The target was a GTP-binding protein from Flavobacteriales, possibly a single domain of it, and the binder was an antibody Fv.

Target sequence: MKTPNRYRKFIPEQKKIEQLEKRSPRFKRIYSEYELMSEELWNLENSDASNIPDDFLEAVKLQTEYLEDEIHDWLLDDHPSSQ

Starting Fv: VH: QVHLQQSGAELMKPGASVKISCKATGYIFTNSSIEWVKQRPGHGLEWLGEILLDDDLAHYNEKFKGKATFTTDTSSNTAYMQLSSLTSEDSAVYYCSRGSIGGPLAYWGQGTSVTVSS VL: DIVMTQATPSIPVTPGESVSISCRSNKSLQNSNGDKLLYWFLQRPGQSPRLLIFRGSNRASGVPDRFSGSGSGTAFTLRISRVEAADVGIYFCLQESKTGDTFGAGTKLELK

The two are predicted to dock like this:
Amino acid sequence: MKTPNRYRKFIPEQKKIEQLEKRSPRFKRIYSEYELMSEELWNLENSDASNIPDDFLEAVKLQTEYLEDEIHDWLLDDHPSSQ
Amino acid sequence: QVHLQQSGAELMKPGASVKISCKATGYIFTNSSIEWVKQRPGHGLEWLGEILLDDDLAHYNEKFKGKATFTTDTSSNTAYMQLSSLTSEDSAVYYCSRGSIGGPLAYWGQGTSVTVSS
Amino acid sequence: DIVMTQATPSIPVTPGESVSISCRSNKSLQNSNGDKLLYWFLQRPGQSPRLLIFRGSNRASGVPDRFSGSGSGTAFTLRISRVEAADVGIYFCLQESKTGDTFGAGTKLELK
Repeated sequence: MKTPNRYRKFIPEQKKIEQLEKRSPRFKRIYSEYELMSEELWNLENSDASNIPDDFLEAVKLQTEYLEDEIHDWLLDDHPSSQ
Repeated sequence: QVHLQQSGAELMKPGASVKISCKATGYIFTNSSIEWVKQRPGHGLEWLGEILLDDDLAHYNEKFKGKATFTTDTSSNTAYMQLSSLTSEDSAVYYCSRGSIGGPLAYWGQGTSVTVSS
Repeated sequence: DIVMTQATPSIPVTPGESVSISCRSNKSLQNSNGDKLLYWFLQRPGQSPRLLIFRGSNRASGVPDRFSGSGSGTAFTLRISRVEAADVGIYFCLQESKTGDTFGAGTKLELK
């Protein structure tokens, strides 16, 4: 049985995320990036391969953290500027 | 590594339309978005907007709404930008760009020169 | 609207010197988490822009450690130690916001 992906942190926020995605194309891009990066980070950390360079894994972690912070910032702002 | 290959230079007449392509090849971990940037001599760089390759969903700089239109062909991993109603102010080099693990806007196409005859 | 200012249009340098390039904004570029949404690019003559620094101080892949970013709030600096001939070109800052991105006008680094 697969271990749940510990990098997917916004499961309780999904309704608000769906609302933001409908209102903001930029948020939709950011959240899509986050979903891809969090899955990739999970796969890399659960890989049997010992050849993953440390600087590559660190870069993936850093980017994922910045995407998480960006999403959190969007969730605090319920009314982003409409275009 | 990611490579962005843009279509060649265009010499256009005022009032015409032009379509620029940006084909992405290579392997990346980031999403499939393409951003467009305009550069005129003496005017620096201007962000035109972005498009999601998977969704064909675009976000435009307000200044360029109605001037630029973004589309995609996901099967060929290619983004397009169309410029309409060309004037001399549209003469510029246009870049496409894509993010990577090393940061946003990490890969840039070679640029496409558009010259609109006055 | 966010306005990005690079007050110095050109800086002459001699190889081996150190130089600082400034970028200012009219609004804080930090989000609610304190992240600095500020980026630096280099465009060498005849080339496309290249990302140097993301999120205020992080070097992009393949960027040597003689490039460093610093600053906070509305004032940011790119420092280049031991300038080389290959460092000549135009340096742009960029801000990232919820409604889009804005570049500064650029600062040209040129050999004396």

The site was mostly helical, with a basic stretch around target Arg26, Lys28 and Arg29 and an acidic one around Asp69, Glu70 and Asp73, beside Tyr66. Numbering is sequential along each chain. All structures and binding outcomes below came from computation, not measurement.

## Candidate 1

Heavy-chain Thr30Val and Leu52Ile, with light-chain Asn33Ser, raised predicted affinity. In CDR-H2, Ile52 packed against target Pro25, where leucine had met Lys28 and Arg29. Val30 remained peripheral, and Ser33 stayed against target Asp69 without asparagine's hydrogen bonds. Heavy-chain Asn31 gained a hydrogen bond to target Ser32. No mutation could be credited alone, and all three entered the new parent.

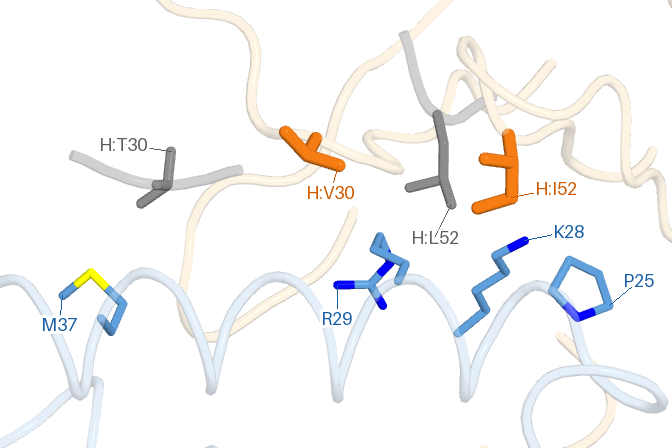
Heavy-chain Leu52Ile and Thr30Val near target Pro25, Lys28, Arg29 and Met37, with old side chains gray, new ones orange and target residues blue. Each close-up shows one of several predicted models, with close polar atoms joined by dashes; the text follows the consensus of the predictions, so the two can differ.

## Candidate 2

With light-chain Asp35Glu, Arg55Thr and Lys98Tyr, predicted affinity was far lower than the parent's. The complex could not be modelled with confidence. Arg55 had formed a salt bridge with target Glu70, and Lys98 with Asp73 and Asp77, so removing both positive charges plausibly weakened the hold on the acidic stretch.

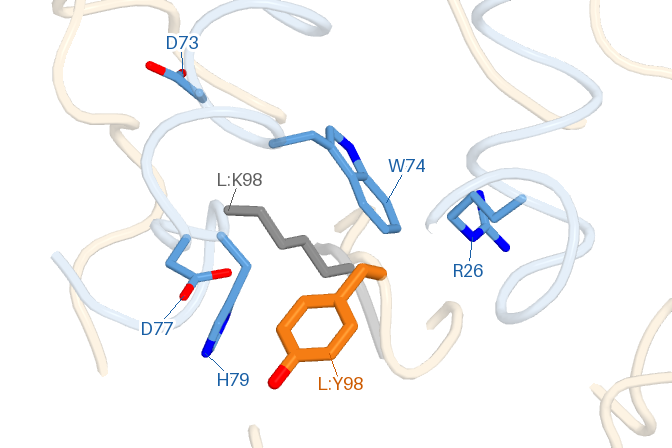
Light-chain Lys98Tyr with target Asp73, Trp74 and Asp77.

## Candidate 3

Light-chain Asn31Tyr lowered predicted affinity sharply. In CDR-L1, asparagine had rested on target Asp73; tyrosine also reached Asp78, His79 and Pro80. The pose moved, and light-chain Ser32 lost its backbone hydrogen bond to Asp73, suggesting that the ring's reach came at its neighbours' expense.

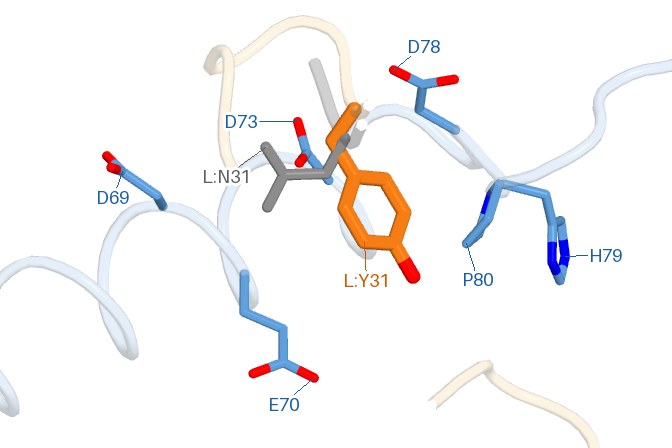
Light-chain Asn31Tyr with target Asp73, Asp78, His79 and Pro80.

## Candidate 4

Light-chain Asp35Arg gave lower predicted affinity. It replaced a like-charge pairing with target Asp69 by a salt bridge and still lay against Tyr66. However, heavy-chain Phe29, Asn31 and Ile101 each lost a packing contact, which may have outweighed the better charge match.

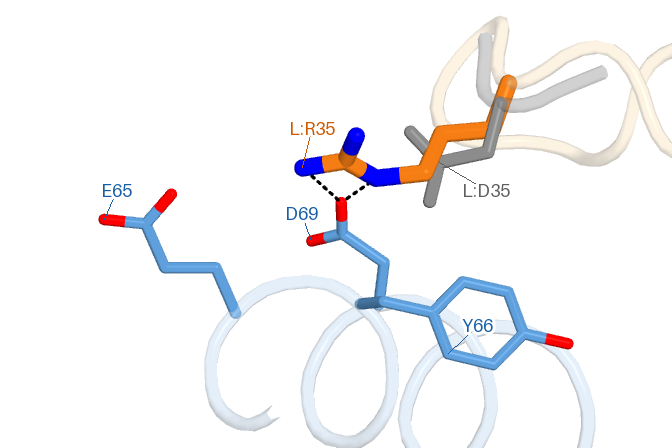
Light-chain Asp35Arg with target Glu65, Tyr66 and Asp69.

## Candidate 5

For heavy-chain Phe29Tyr, Ser33Pro and Ser100Met, predicted affinity fell. Tyr29 kept target Leu36 but lost Glu33, Pro33 added packing against target Pro25 and Arg29, and Met100 only grazed the surface. Heavy-chain Asn31 lost its hydrogen bond to target Ser32, perhaps because proline constrained CDR-H1.

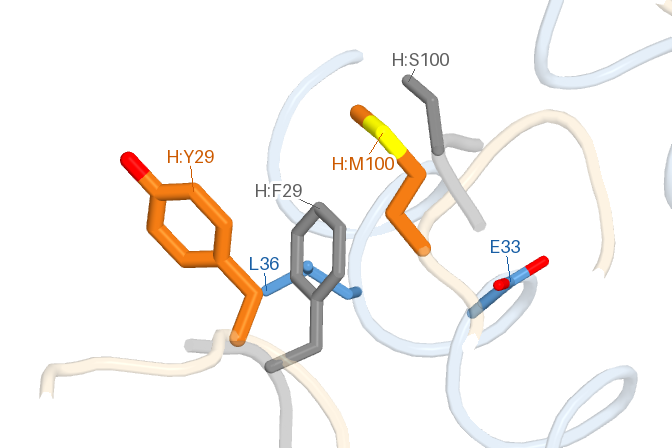
Heavy-chain Phe29Tyr and Ser100Met with target Glu33 and Leu36.

## Candidate 6

Combining heavy-chain Leu57Pro with light-chain Asn31Trp and Asp35Leu reduced predicted affinity. Pro57 gave up leucine's packing against target Ser24 and Pro25. Trp31 added contact with target Trp74, and Leu35 with Glu70, but the pose shifted. Extra hydrophobic bulk seemed a poor match for this acidic surface, though the effects were not separable.

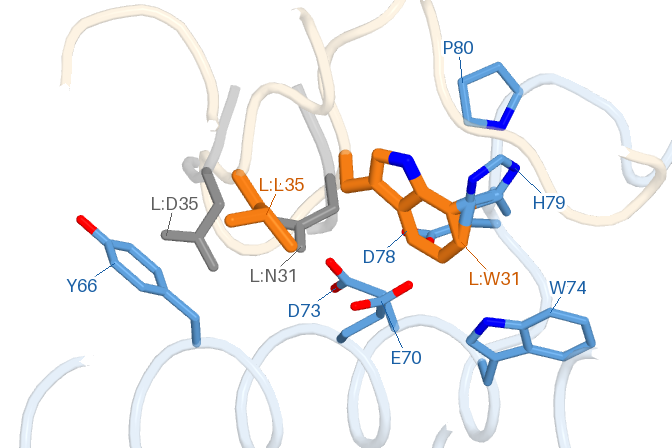
Light-chain Asn31Trp and Asp35Leu with target Tyr66, Glu70, Asp73 and Trp74.

## Candidate 7

Heavy-chain Asn31Tyr, with light-chain Arg55Gly and Gly100Ile, left predicted affinity far lower. In an altered pose, Tyr31 found no lasting contact to replace the hydrogen bond to target Ser32. Gly55 could not bridge to target Glu70, and Ile100 lacked glycine's backbone hydrogen bond to Arg26. Any of these polar losses could have contributed.

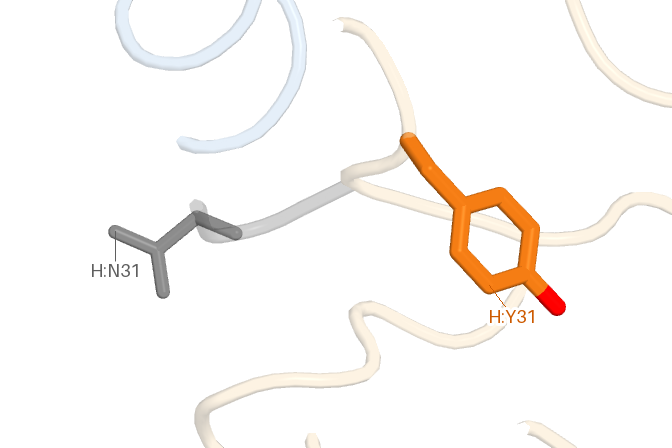
Heavy-chain Asn31Tyr, with the old binder laid onto the new pose and no target residue close enough to draw.

## Candidate 8

Heavy-chain Leu57Ile left predicted affinity essentially unchanged. The similarly sized side chain stayed on target Pro25 and traded Ser24 for Lys28. As the pose moved, heavy-chain Phe29 gained contacts while Asn31 lost some, apparently an even exchange. The parent was kept.

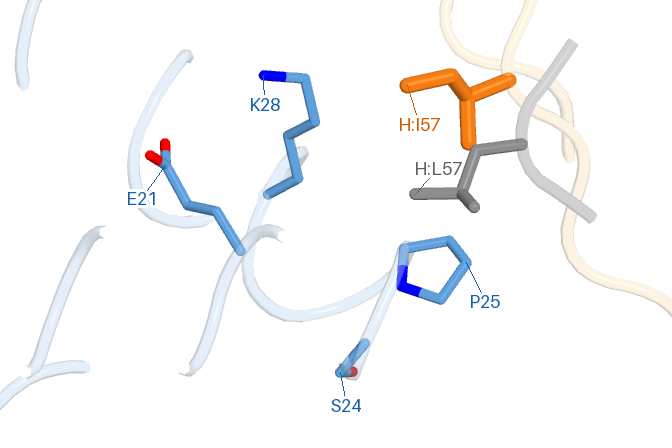
Heavy-chain Leu57Ile with target Ser24, Pro25 and Lys28.

## Candidate 9

Heavy-chain Glu35Arg, with light-chain Asp35His and Arg55Ile, yielded lower predicted affinity. Glu35 had formed a salt bridge with target Arg26, whereas arginine put a positive charge beside both Arg26 and Arg29. Ile55 still covered target Tyr66 but could not pair with Glu70. These costs probably exceeded any benefit from His35's hydrogen bond to target Asp69.

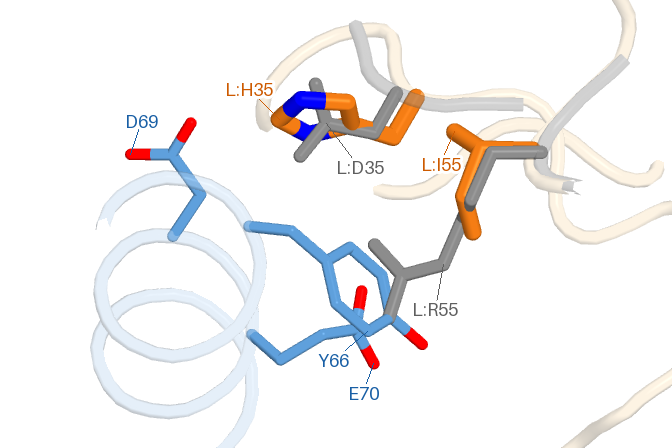
Light-chain Asp35His and Arg55Ile with target Tyr66, Asp69 and Glu70.

## Candidate 10

After light-chain Asn31Pro, predicted affinity was lower. Proline still touched target Asp73, but the backbone hydrogen bond to that residue passed from light-chain Ser32 to Ser33, and two heavy-chain contacts disappeared. Like the aromatic replacements, proline may have disturbed how CDR-L1 sat.

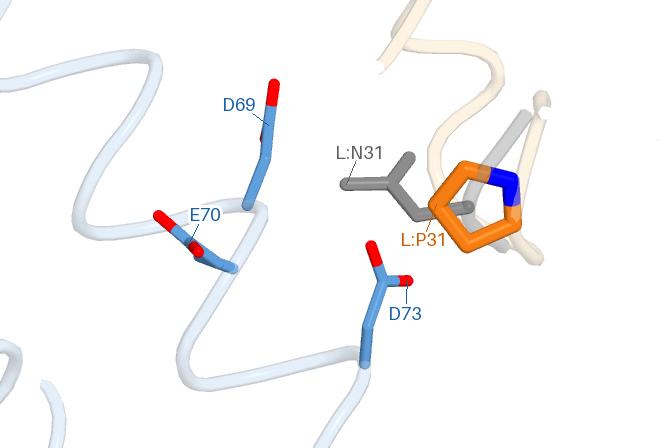
Light-chain Asn31Pro with target Asp69, Glu70 and Asp73.

## Candidate 11

Light-chain Asp101Gln brought predicted affinity down. This CDR-L3 aspartate had made a salt bridge with target Arg26, which neutral glutamine only brushed. A new bridge from heavy-chain Glu50 to target Arg29 did not compensate, suggesting that Arg26 needed the negative charge.

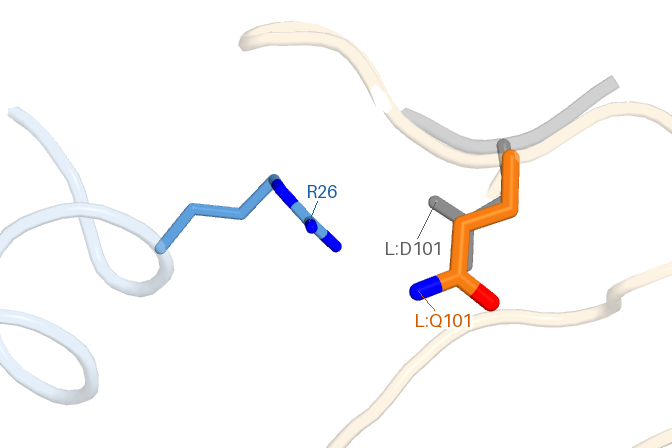
Light-chain Asp101Gln with target Arg26.

## Candidate 12

Heavy-chain Ser100Lys made no appreciable difference to predicted affinity. Both side chains merely skimmed target Glu33, so the added positive charge in CDR-H3 formed no salt bridge. The mutation was not carried forward.

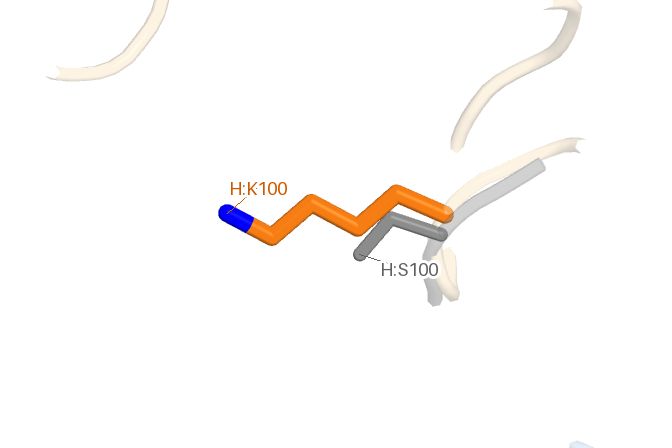
Heavy-chain Ser100Lys, with no target residue near enough to draw.

## Candidate 13

Light-chain Arg55Asp caused a large drop in predicted affinity. No reliable pose emerged. In CDR-L2, arginine had both lain against target Tyr66 and paired with Glu70; a short acid would probably lose that packing and repel the glutamate. This single mutation supported a role for Arg55 in the earlier combined losses.

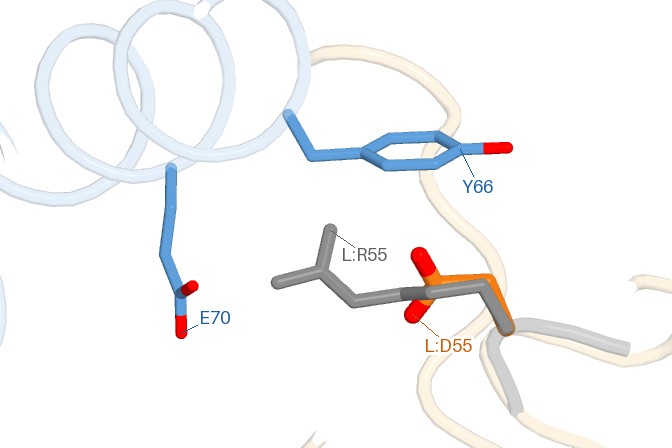
Light-chain Arg55Asp laid onto the parent's pose, with target Tyr66 and Glu70.

## Candidate 14

With heavy-chain Asn31Pro and light-chain Lys98Gln and Gly100Thr, predicted affinity declined. Pro31 touched target Ser32 and Leu36 but lacked asparagine's hydrogen bond. Gln98 kept target Trp74 yet exchanged salt bridges to Asp73 and Asp77 for a hydrogen bond to Asp73. Thr100 preserved the backbone bond to target Arg26, making the other two mutations likelier causes.

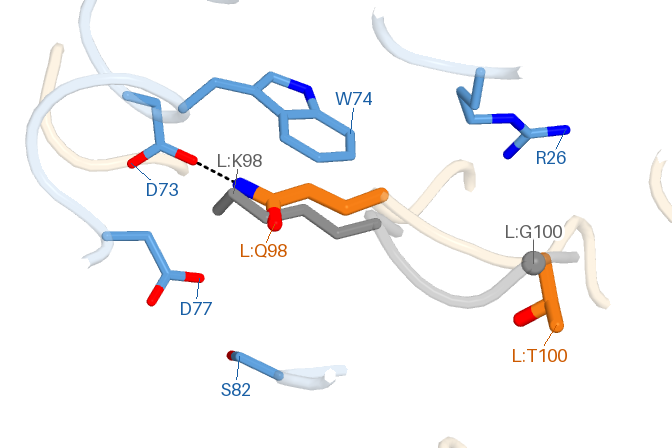
Light-chain Lys98Gln and Gly100Thr with target Arg26, Asp73, Trp74 and Asp77.

## Candidate 15

Heavy-chain Gly99Tyr gave higher predicted affinity. Glycine had made no consistent contact, whereas Tyr99 formed a backbone hydrogen bond with target Arg29. Heavy-chain Ser33 now packed against that arginine, and Glu35 and Glu50 both bridged to it, although light-chain Gly100 lost its bond to target Arg26. Replacing flexible glycine may have settled CDR-H3 around Arg29. This candidate became the parent.

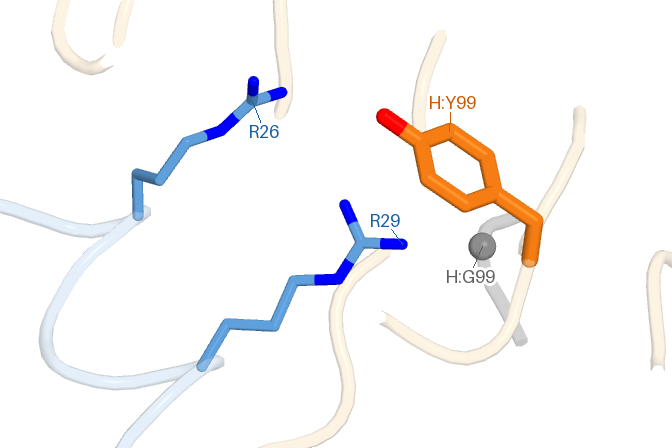
Heavy-chain Gly99Tyr with target Arg26 and Arg29.

## What the predictions favored

Candidate 15 was the best design, carrying heavy-chain Thr30Val, Leu52Ile and Gly99Tyr and light-chain Asn33Ser. Its predicted affinity was far higher than the starting design's, and its interface was modelled with moderate confidence.

Final Fv: VH: QVHLQQSGAELMKPGASVKISCKATGYIFVNSSIEWVKQRPGHGLEWLGEIILDDDLAHYNEKFKGKATFTTDTSSNTAYMQLSSLTSEDSAVYYCSRYSIGGPLAYWGQGTSVTVSS VL: DIVMTQATPSIPVTPGESVSISCRSNKSLQNSSGDKLLYWFLQRPGQSPRLLIFRGSNRASGVPDRFSGSGSGTAFTLRISRVEAADVGIYFCLQESKTGDTFGAGTKLELK

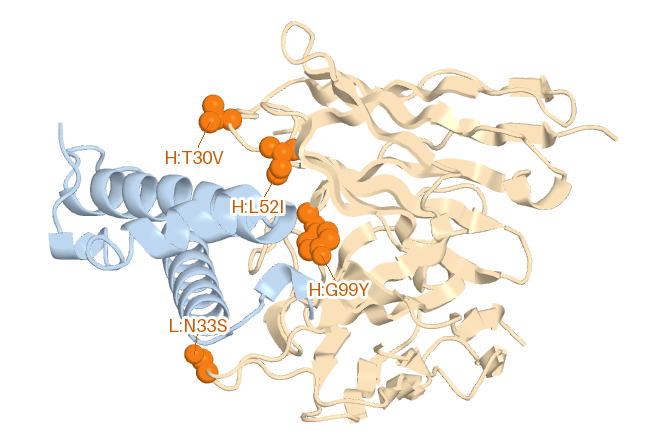
The final complex, with the target pale blue, the binder pale orange and side chains that differ from the start as orange spheres.

The predictions favored acids facing the target's basic stretch: heavy-chain Glu35 and Glu50 at Arg26 and Arg29, and light-chain Asp101 at Arg26. The acidic stretch called for long, positive side chains, with light-chain Arg55 at Tyr66 and Glu70, and Lys98 at Asp73, Trp74 and Asp77.

Around these charges, the best model placed aliphatic heavy-chain residues 52 and 57 on target Pro25, heavy-chain Tyr99 at Arg29, and small polar residues at hydrogen-bonding sites: heavy-chain Asn31 at target Ser32, and light-chain Asn31, Ser32 and Ser33 along the acidic helix.

The predictions disfavored neutralizing or reversing those paired charges, and placing aromatics or proline at position 31 of either chain. They also favored leaving light-chain Asp35 alone, despite its like-charged target neighbour Asp69: even a new salt bridge there came with lower predicted affinity.